# Side-chain edits to a minibinder against a Clan AA aspartic protease

The target was a Clan AA aspartic protease from the TACK group.

Target sequence: MRISYYFAEDGYTELGEKIPDIPIVHLIIKVGRKRARGPAIVDTGFDGGIYPNMEIVKMFEGIKPVTKVFLENPIYGVSEFEVYTAEAFLYQGESLTSLGDVKVYIPTEPELLTGEVLIGREILNRKARSLILDMESKQTLIEIP

Starting binder sequence: GKLRIYIVTERIKKGRETLEITETYIYDENGKLLDVEIDWRRRKLSPRQKIVGAFMSSLRLAR

All structures and binding changes here came from a computer model's assessment of each variant's interface, and none was measured.

## Phenylalanine in place of Leu59

The first candidate put phenylalanine in place of the binder's Leu59, and computed binding went down. This loop leucine had nestled among the target's Phe46, Tyr51, Leu71 and Phe81, with backbone hydrogen bonds to target Gly45 and Asp47. The variant could not be placed reliably, but the ring may have been the wrong shape for that pocket. The starting binder remained the best design so far.

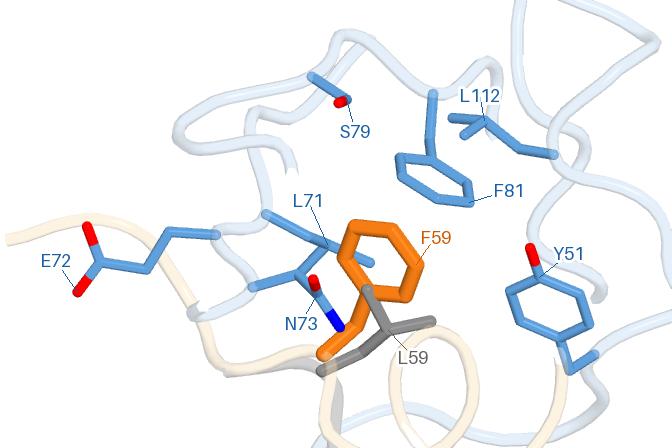
Phenylalanine (new side chain, orange) in place of Leu59 (old side chain, gray), with target residues in blue, including Tyr51, Leu71 and Phe81. Throughout, dashed lines are the polar contacts of just the one model drawn; the text follows the consensus of the predictions, so the two can differ.

## Tyrosine in place of Trp40

With tyrosine in place of Trp40, computed binding fell. From the binder's third strand, the tryptophan had covered target Ala36 through Pro39, reached Leu27, Glu55, Ile56 and Val117, and hydrogen-bonded to the Pro39 backbone. No trustworthy pose emerged for tyrosine, whose smaller ring probably could not reproduce that fit. Tryptophan stayed.

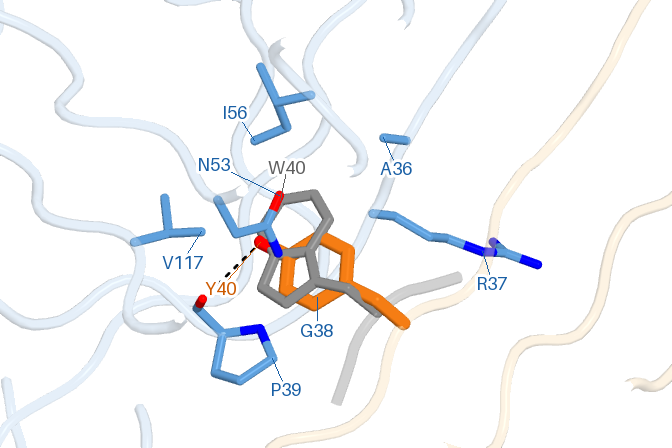
Tyrosine in place of Trp40, with target Ala36 through Pro39, Ile56 and Val117.

## Arginine in place of Ser58

Arginine in place of Ser58 left computed binding about level. Both residues only grazed target Gly45 and Glu72 through Pro74, although neighboring binder Leu59 lost its backbone bond to Gly45. This loop position apparently offered a longer side chain little to hold, and the edit was dropped.

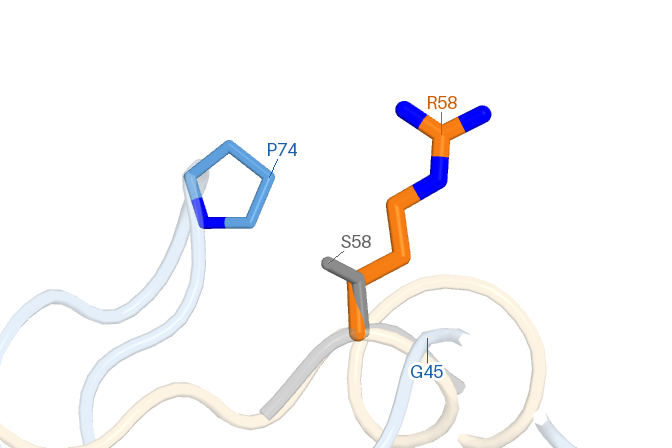
Arginine in place of Ser58, with target Gly45 and Pro74.

## Asparagine in place of Val52

The next candidate carried asparagine in place of Val52, and computed binding declined. The valine, in the binder's helix, had rested against target Leu112. The variant's placement was uncertain, though a polar amide would plausibly be a poor partner for a leucine. Valine was retained.

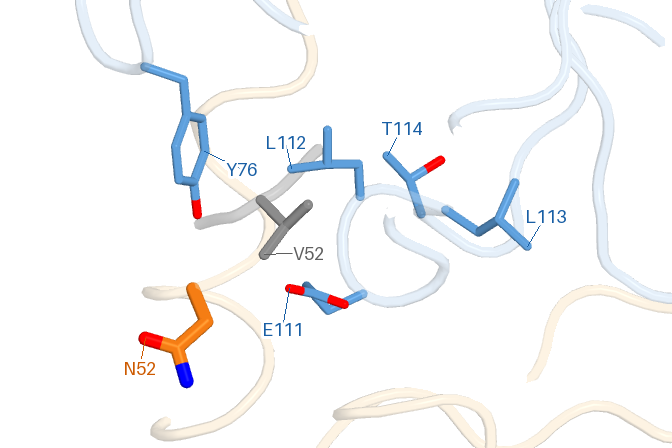
Asparagine in place of Val52, overlaid on the earlier design's pose, with target Tyr76 and Glu111 through Thr114.

## Phenylalanine in place of Asp39

Phenylalanine in place of Asp39 sent computed binding up. On the binder's third strand, a salt bridge to target Arg37 gave way to packing against the same arginine, while binder Leu59 lost touch with target Phe81. An aromatic ring can lie along arginine's hydrocarbon stem or flat charged tip, which may have been worth more than an ion pair competing with water. This candidate became the best design so far.

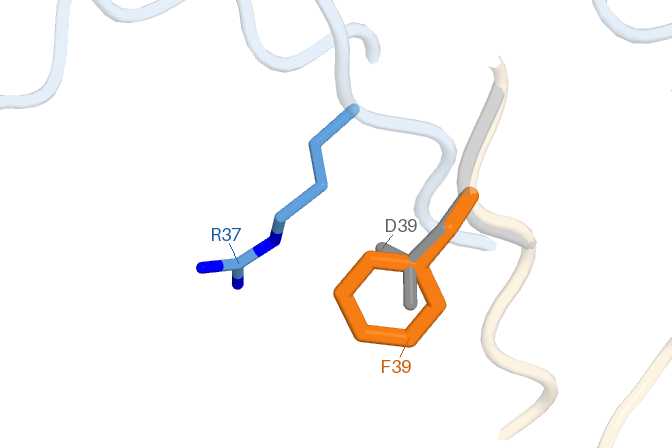
Phenylalanine in place of Asp39, with target Arg37.

## Alanine in place of Arg60

On the design carrying Phe39, alanine in place of Arg60 made little difference to computed binding. This loop position kept its backbone bond to target Glu72 but lost its packing and salt bridge with target Asp47. The edit also removed a positive charge near target Arg121, so the loss and the relief may have canceled. It was not carried forward.

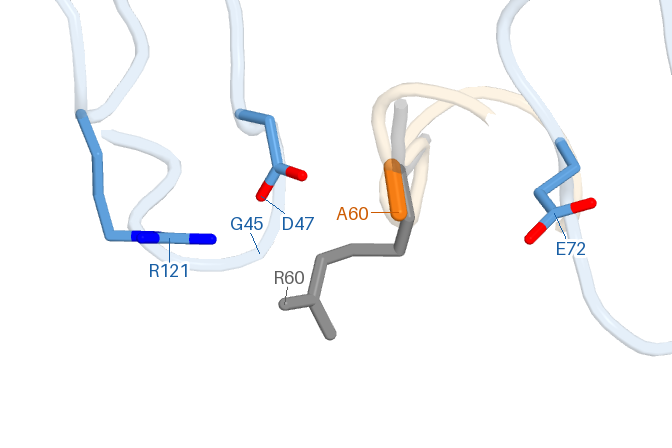
Alanine in place of Arg60, with target Asp47, Glu72 and Arg121.

## Aspartate in place of Leu33

Computed binding went down with aspartate in place of the binder's Leu33. Either loop residue made a backbone hydrogen bond to target Arg33. Elsewhere, binder Arg48 and Leu59 gained packing against target Glu111 and Phe81, respectively. These contacts did not explain the decline, and leucine stayed.

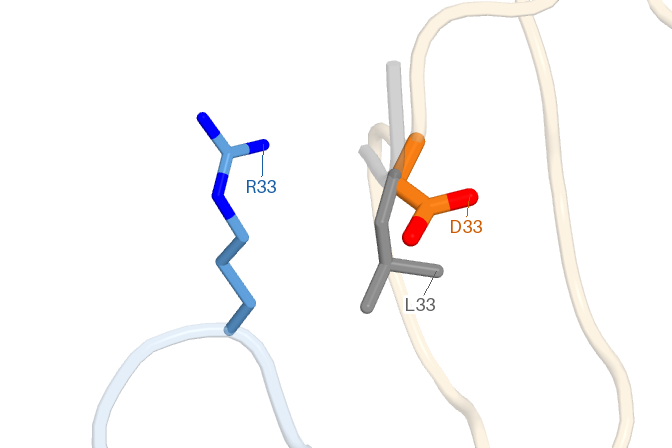
Aspartate in place of binder Leu33, with target Arg33.

## Valine in place of Arg42

With valine in place of Arg42, computed binding dropped sharply. Reaching from a binder loop, the arginine had formed salt bridges with the target's Asp10 and Glu116, hydrogen-bonded to its Glu9 backbone and leaned on its Pro39. The variant had no dependable pose, but valine presumably lacked both the reach and the polar tip for that network. The edit was rejected.

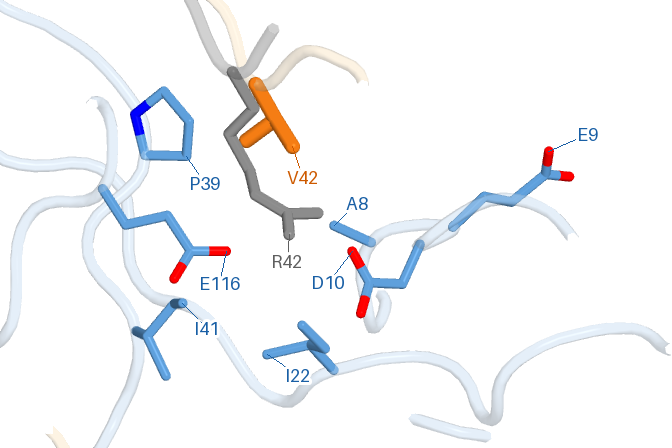
Valine in place of Arg42, with target Glu9, Asp10, Pro39 and Glu116.

## Tyrosine in place of Trp40, alongside Phe39

Tyrosine in place of Trp40 was tried again, now beside binder Phe39, and computed binding fell steeply. Here tryptophan had contacted target Ala36 through Pro39, Asn53, Glu55, Ile56 and Val117. Once more the variant could not be positioned with confidence. A second loss suggested that the site needed more than just an aromatic ring, and tryptophan was kept.

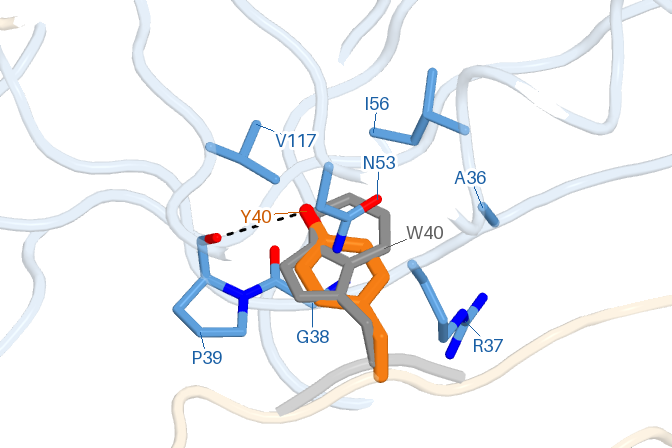
Tyrosine in place of Trp40, with target Ala36 through Pro39, Asn53, Ile56 and Val117.

## Lysine in place of Arg42

Lysine in place of Arg42 brought computed binding far down. It preserved the positive charge that had paired with target Asp10 and Glu116, yet gave no reliable pose. Together with the valine result, this pointed to a need for arginine's branched guanidinium group, which can hydrogen-bond to several partners across a wider span than lysine's amine. Arginine remained.

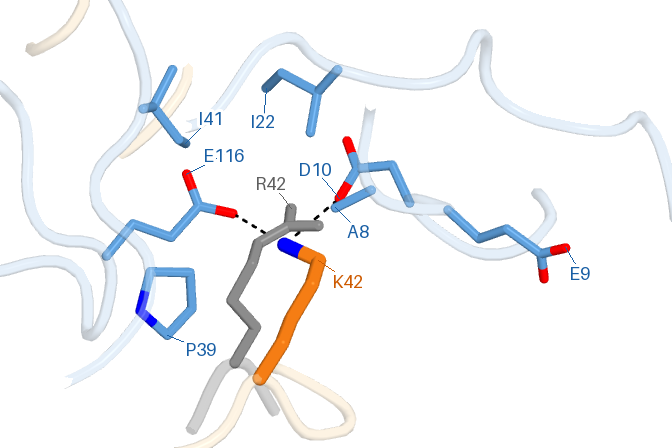
Lysine in place of Arg42, with target Glu9, Asp10, Pro39 and Glu116.

## Tyrosine in place of Lys14

Computed binding rose with tyrosine in place of Lys14. The lysine, on the binder's first strand, had hydrogen-bonded to the backbone of target Pro110 and Leu113, whereas tyrosine lay against target Met54 and Leu113. In the binder's helix, Phe55 gained contact with target Asn73 and Met56 lost contact with target Thr114. Covering the hydrophobic patch probably outweighed the lost hydrogen bonds. The best design so far now held Tyr14 and Phe39.

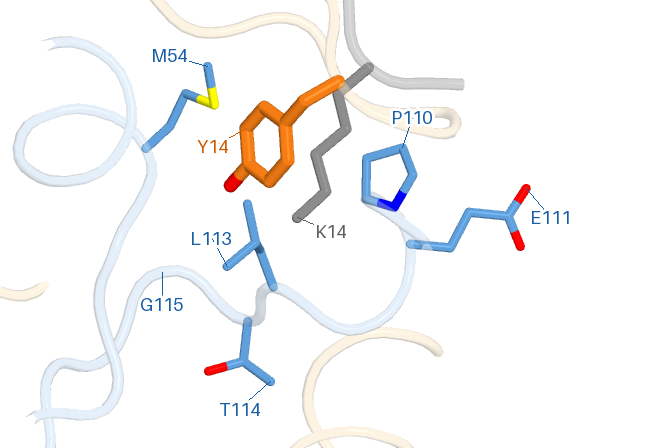
Tyrosine in place of Lys14, with target Met54, Pro110 and Leu113.

## Tryptophan in place of Ile38

This candidate had tryptophan in place of Ile38, and computed binding plunged. Like isoleucine, it bonded through its backbone to target Arg35 and Arg37 and touched Ala36 and Glu55. It added packing with target Lys34 and Met59 and a hydrogen bond to the Glu55 backbone. These gains did not account for the outcome, though the bulk may have strained the pairing of the binder's third strand with the target. The edit was discarded.

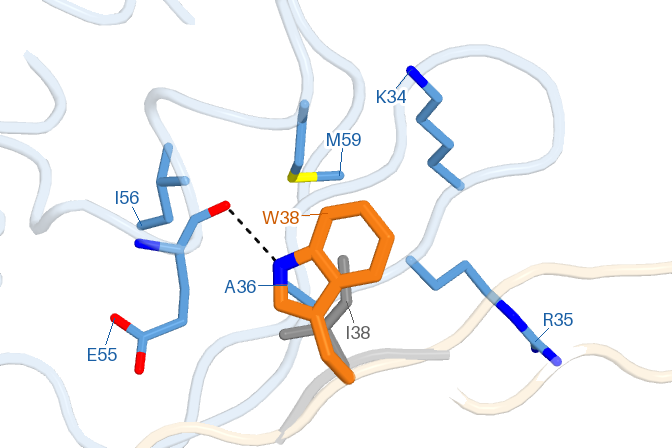
Tryptophan in place of Ile38, with target Lys34, Ala36, Glu55 and Met59.

## Valine in place of Leu59

Valine in place of Leu59 lowered computed binding. It kept the backbone bonds to target Gly45 and Asp47 and still touched Phe46 and Leu71, but no longer reached Tyr51 or Phe81. Binder Phe55 also lost its packing against target Asn73. Since the larger phenylalanine had fared poorly too, the pocket seemed to prefer the size and shape of leucine, which stayed.

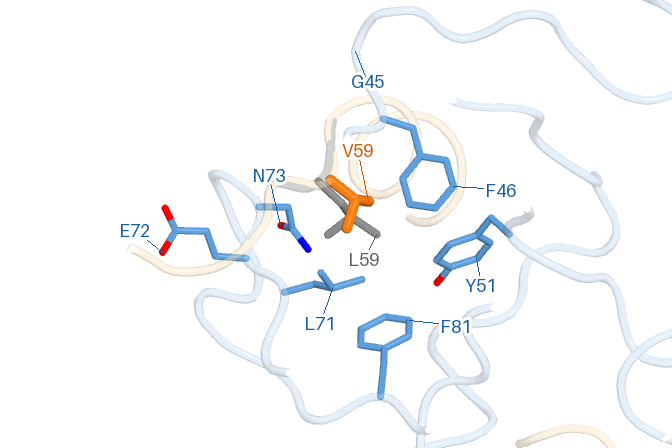
Valine in place of Leu59, with target Phe46, Tyr51, Leu71 and Phe81.

## Aspartate in place of Trp40

With aspartate in place of Trp40, computed binding went down by a wide margin. The model found no convincing placement for this candidate. A small, charged side chain would likely leave bare the surface that tryptophan had covered, including target Leu27, Pro39, Ile56 and Val117. The best design so far was unchanged.

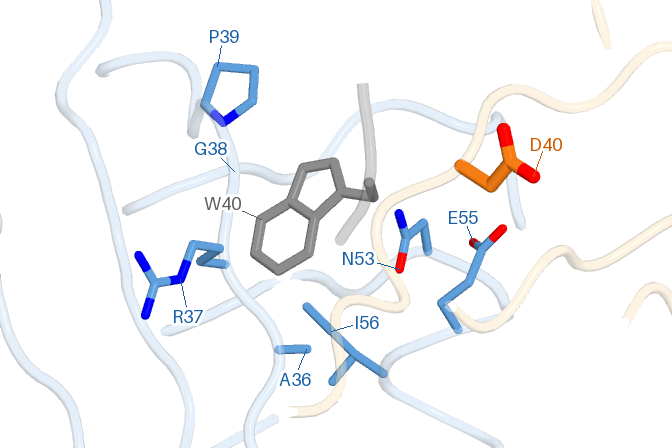
Aspartate in place of Trp40, with target Ala36 through Pro39, Glu55 and Ile56.

## Arginine in place of Glu23

Arginine in place of Glu23 caused a large fall in computed binding. The glutamate, on the binder's second strand, had formed a salt bridge with target Lys58. Arginine paired with target Glu55 instead and brought a positive charge close to Lys58. Binder Glu10 lost its own bridge to that lysine, and binder Tyr14 exchanged target Leu113 for Glu55 and Lys58. The charge reversal appeared to unsettle the whole neighborhood and was not kept.

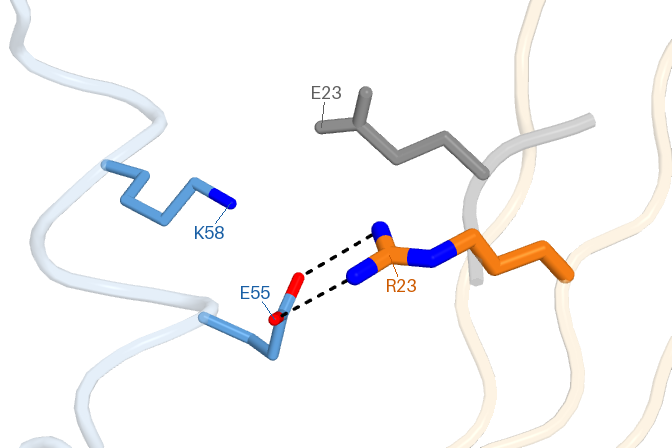
Arginine in place of Glu23, with target Glu55 and Lys58.

## Tyrosine in place of Phe55

Computed binding held roughly steady with tyrosine in place of Phe55. From the binder's helix, either ring sat against target Asn73, Ile75 and Tyr76, and the backbone bond to Asn73 persisted. The added hydroxyl found no evident partner, and phenylalanine was retained.

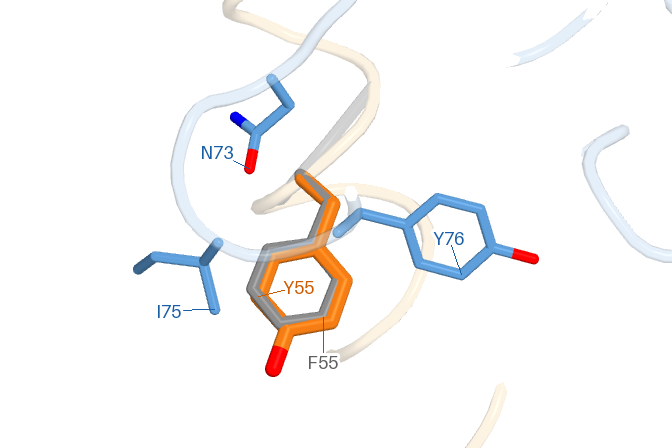
Tyrosine in place of Phe55, with target Asn73, Ile75 and Tyr76.

## Isoleucine in place of Met56

Isoleucine in place of Met56 left computed binding essentially unchanged. This helix position kept contact with target Tyr51 but traded target Tyr76 and Leu112 for Leu118. Among other shifts, binder Leu45 gained packing with target Thr114, and binder Leu59 lost its backbone bond to target Gly45. Gains and losses seemed to balance, and methionine stayed.

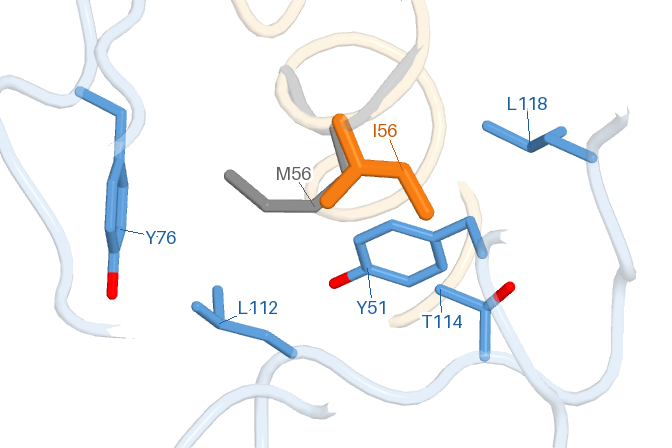
Isoleucine in place of Met56, with target Tyr51, Tyr76, Leu112 and Leu118.

## Tryptophan in place of Leu61

With tryptophan in place of Leu61, computed binding hardly moved. Near the binder's C-terminus, the larger residue preserved leucine's contacts with target Asp47 and Leu71 and extended to Val69 and Tyr105. Elsewhere, binder Met56 regained target Thr114, while binder Trp40 lost target Leu27. The wider footprint brought no clear predicted benefit, and the edit was set aside.

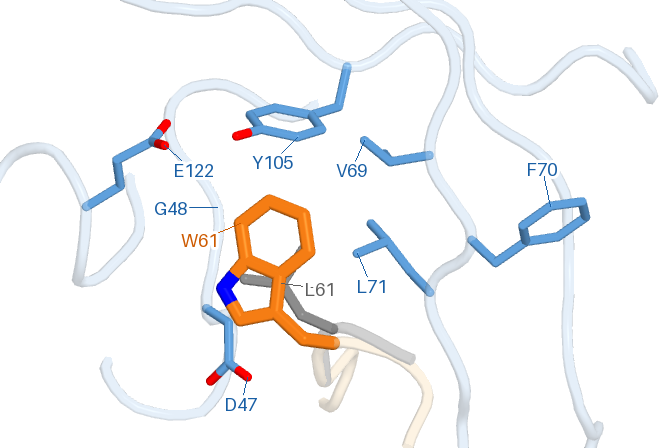
Tryptophan in place of Leu61, with target Asp47, Val69, Leu71 and Tyr105.

## Tyrosine in place of Leu19

Tyrosine in place of Leu19 raised computed binding. Both residues rested on target Met54 from the binder's second strand. Nearby, binder Arg16 gained packing and a backbone hydrogen bond with target Glu111, and binder Met56 picked up target Thr114, while binder Ile12, Val52 and Phe55 lost some packing. The ring may have suited the methionine better or helped settle the Arg16 loop, but the contacts left the cause open. The edit was kept.

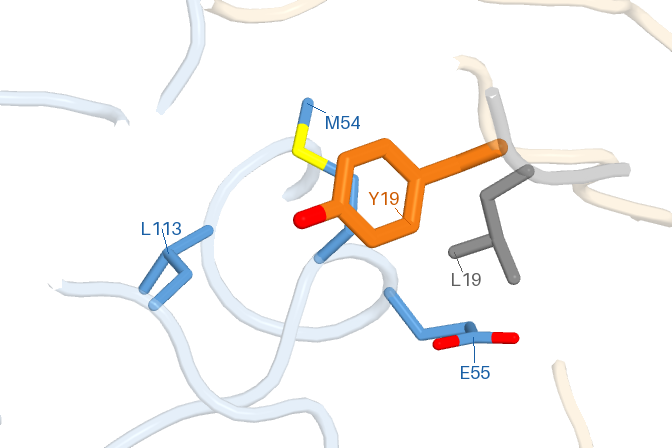
Tyrosine in place of Leu19, with target Met54, Glu55 and Leu113.

## The design with Tyr14, Tyr19 and Phe39

The best design overall combined tyrosine in place of Lys14, tyrosine in place of Leu19 and phenylalanine in place of Asp39. Its computed binding was far above that of the start, and its interface was predicted with confidence.

Final binder sequence: GKLRIYIVTERIKYGRETYEITETYIYDENGKLLDVEIFWRRRKLSPRQKIVGAFMSSLRLAR

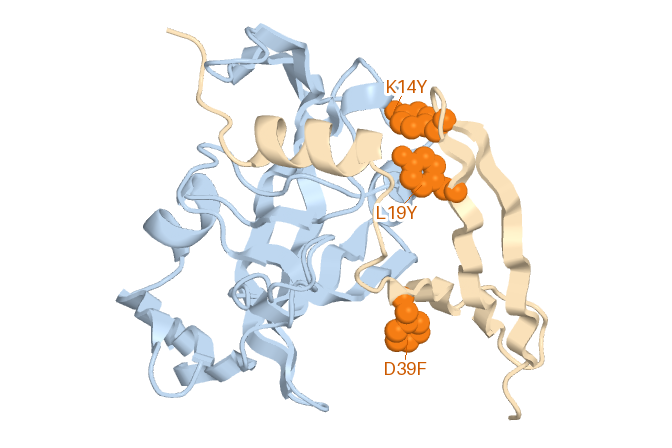
The whole final complex, with the target in pale blue, the binder in pale orange and the side chains that differ from the start as orange spheres.

## What this target wants from a binder

The predictions favored a binder that paired its third strand with the target's backbone around Arg35 and Arg37 and presented closely fitted anchors. These were tryptophan at position 40 for the surface around target Pro39, arginine at 42 for target Asp10 and Glu116, and leucine at 59 for the pocket at target Phe46, Tyr51 and Leu71. Every replacement tried at these positions lowered computed binding, even the conservative ones.

Around those anchors, the predictions favored aromatic side chains: tyrosines at binder positions 14 and 19 against target Met54, and phenylalanine at 39 against target Arg37. They also preferred glutamate at 23 facing target Lys58, the moderate bulk of isoleucine at 38, nonpolar valine at 52 and, for unclear reasons, leucine at 33. Binder positions 55, 56, 58, 60 and 61 each tolerated the one edit tried, without a clear gain.

The changes to avoid, by these predictions, were altering the anchors, bringing positive charge beside target Lys58, putting a bulky ring at binder position 38 and setting a polar side chain against target Leu112.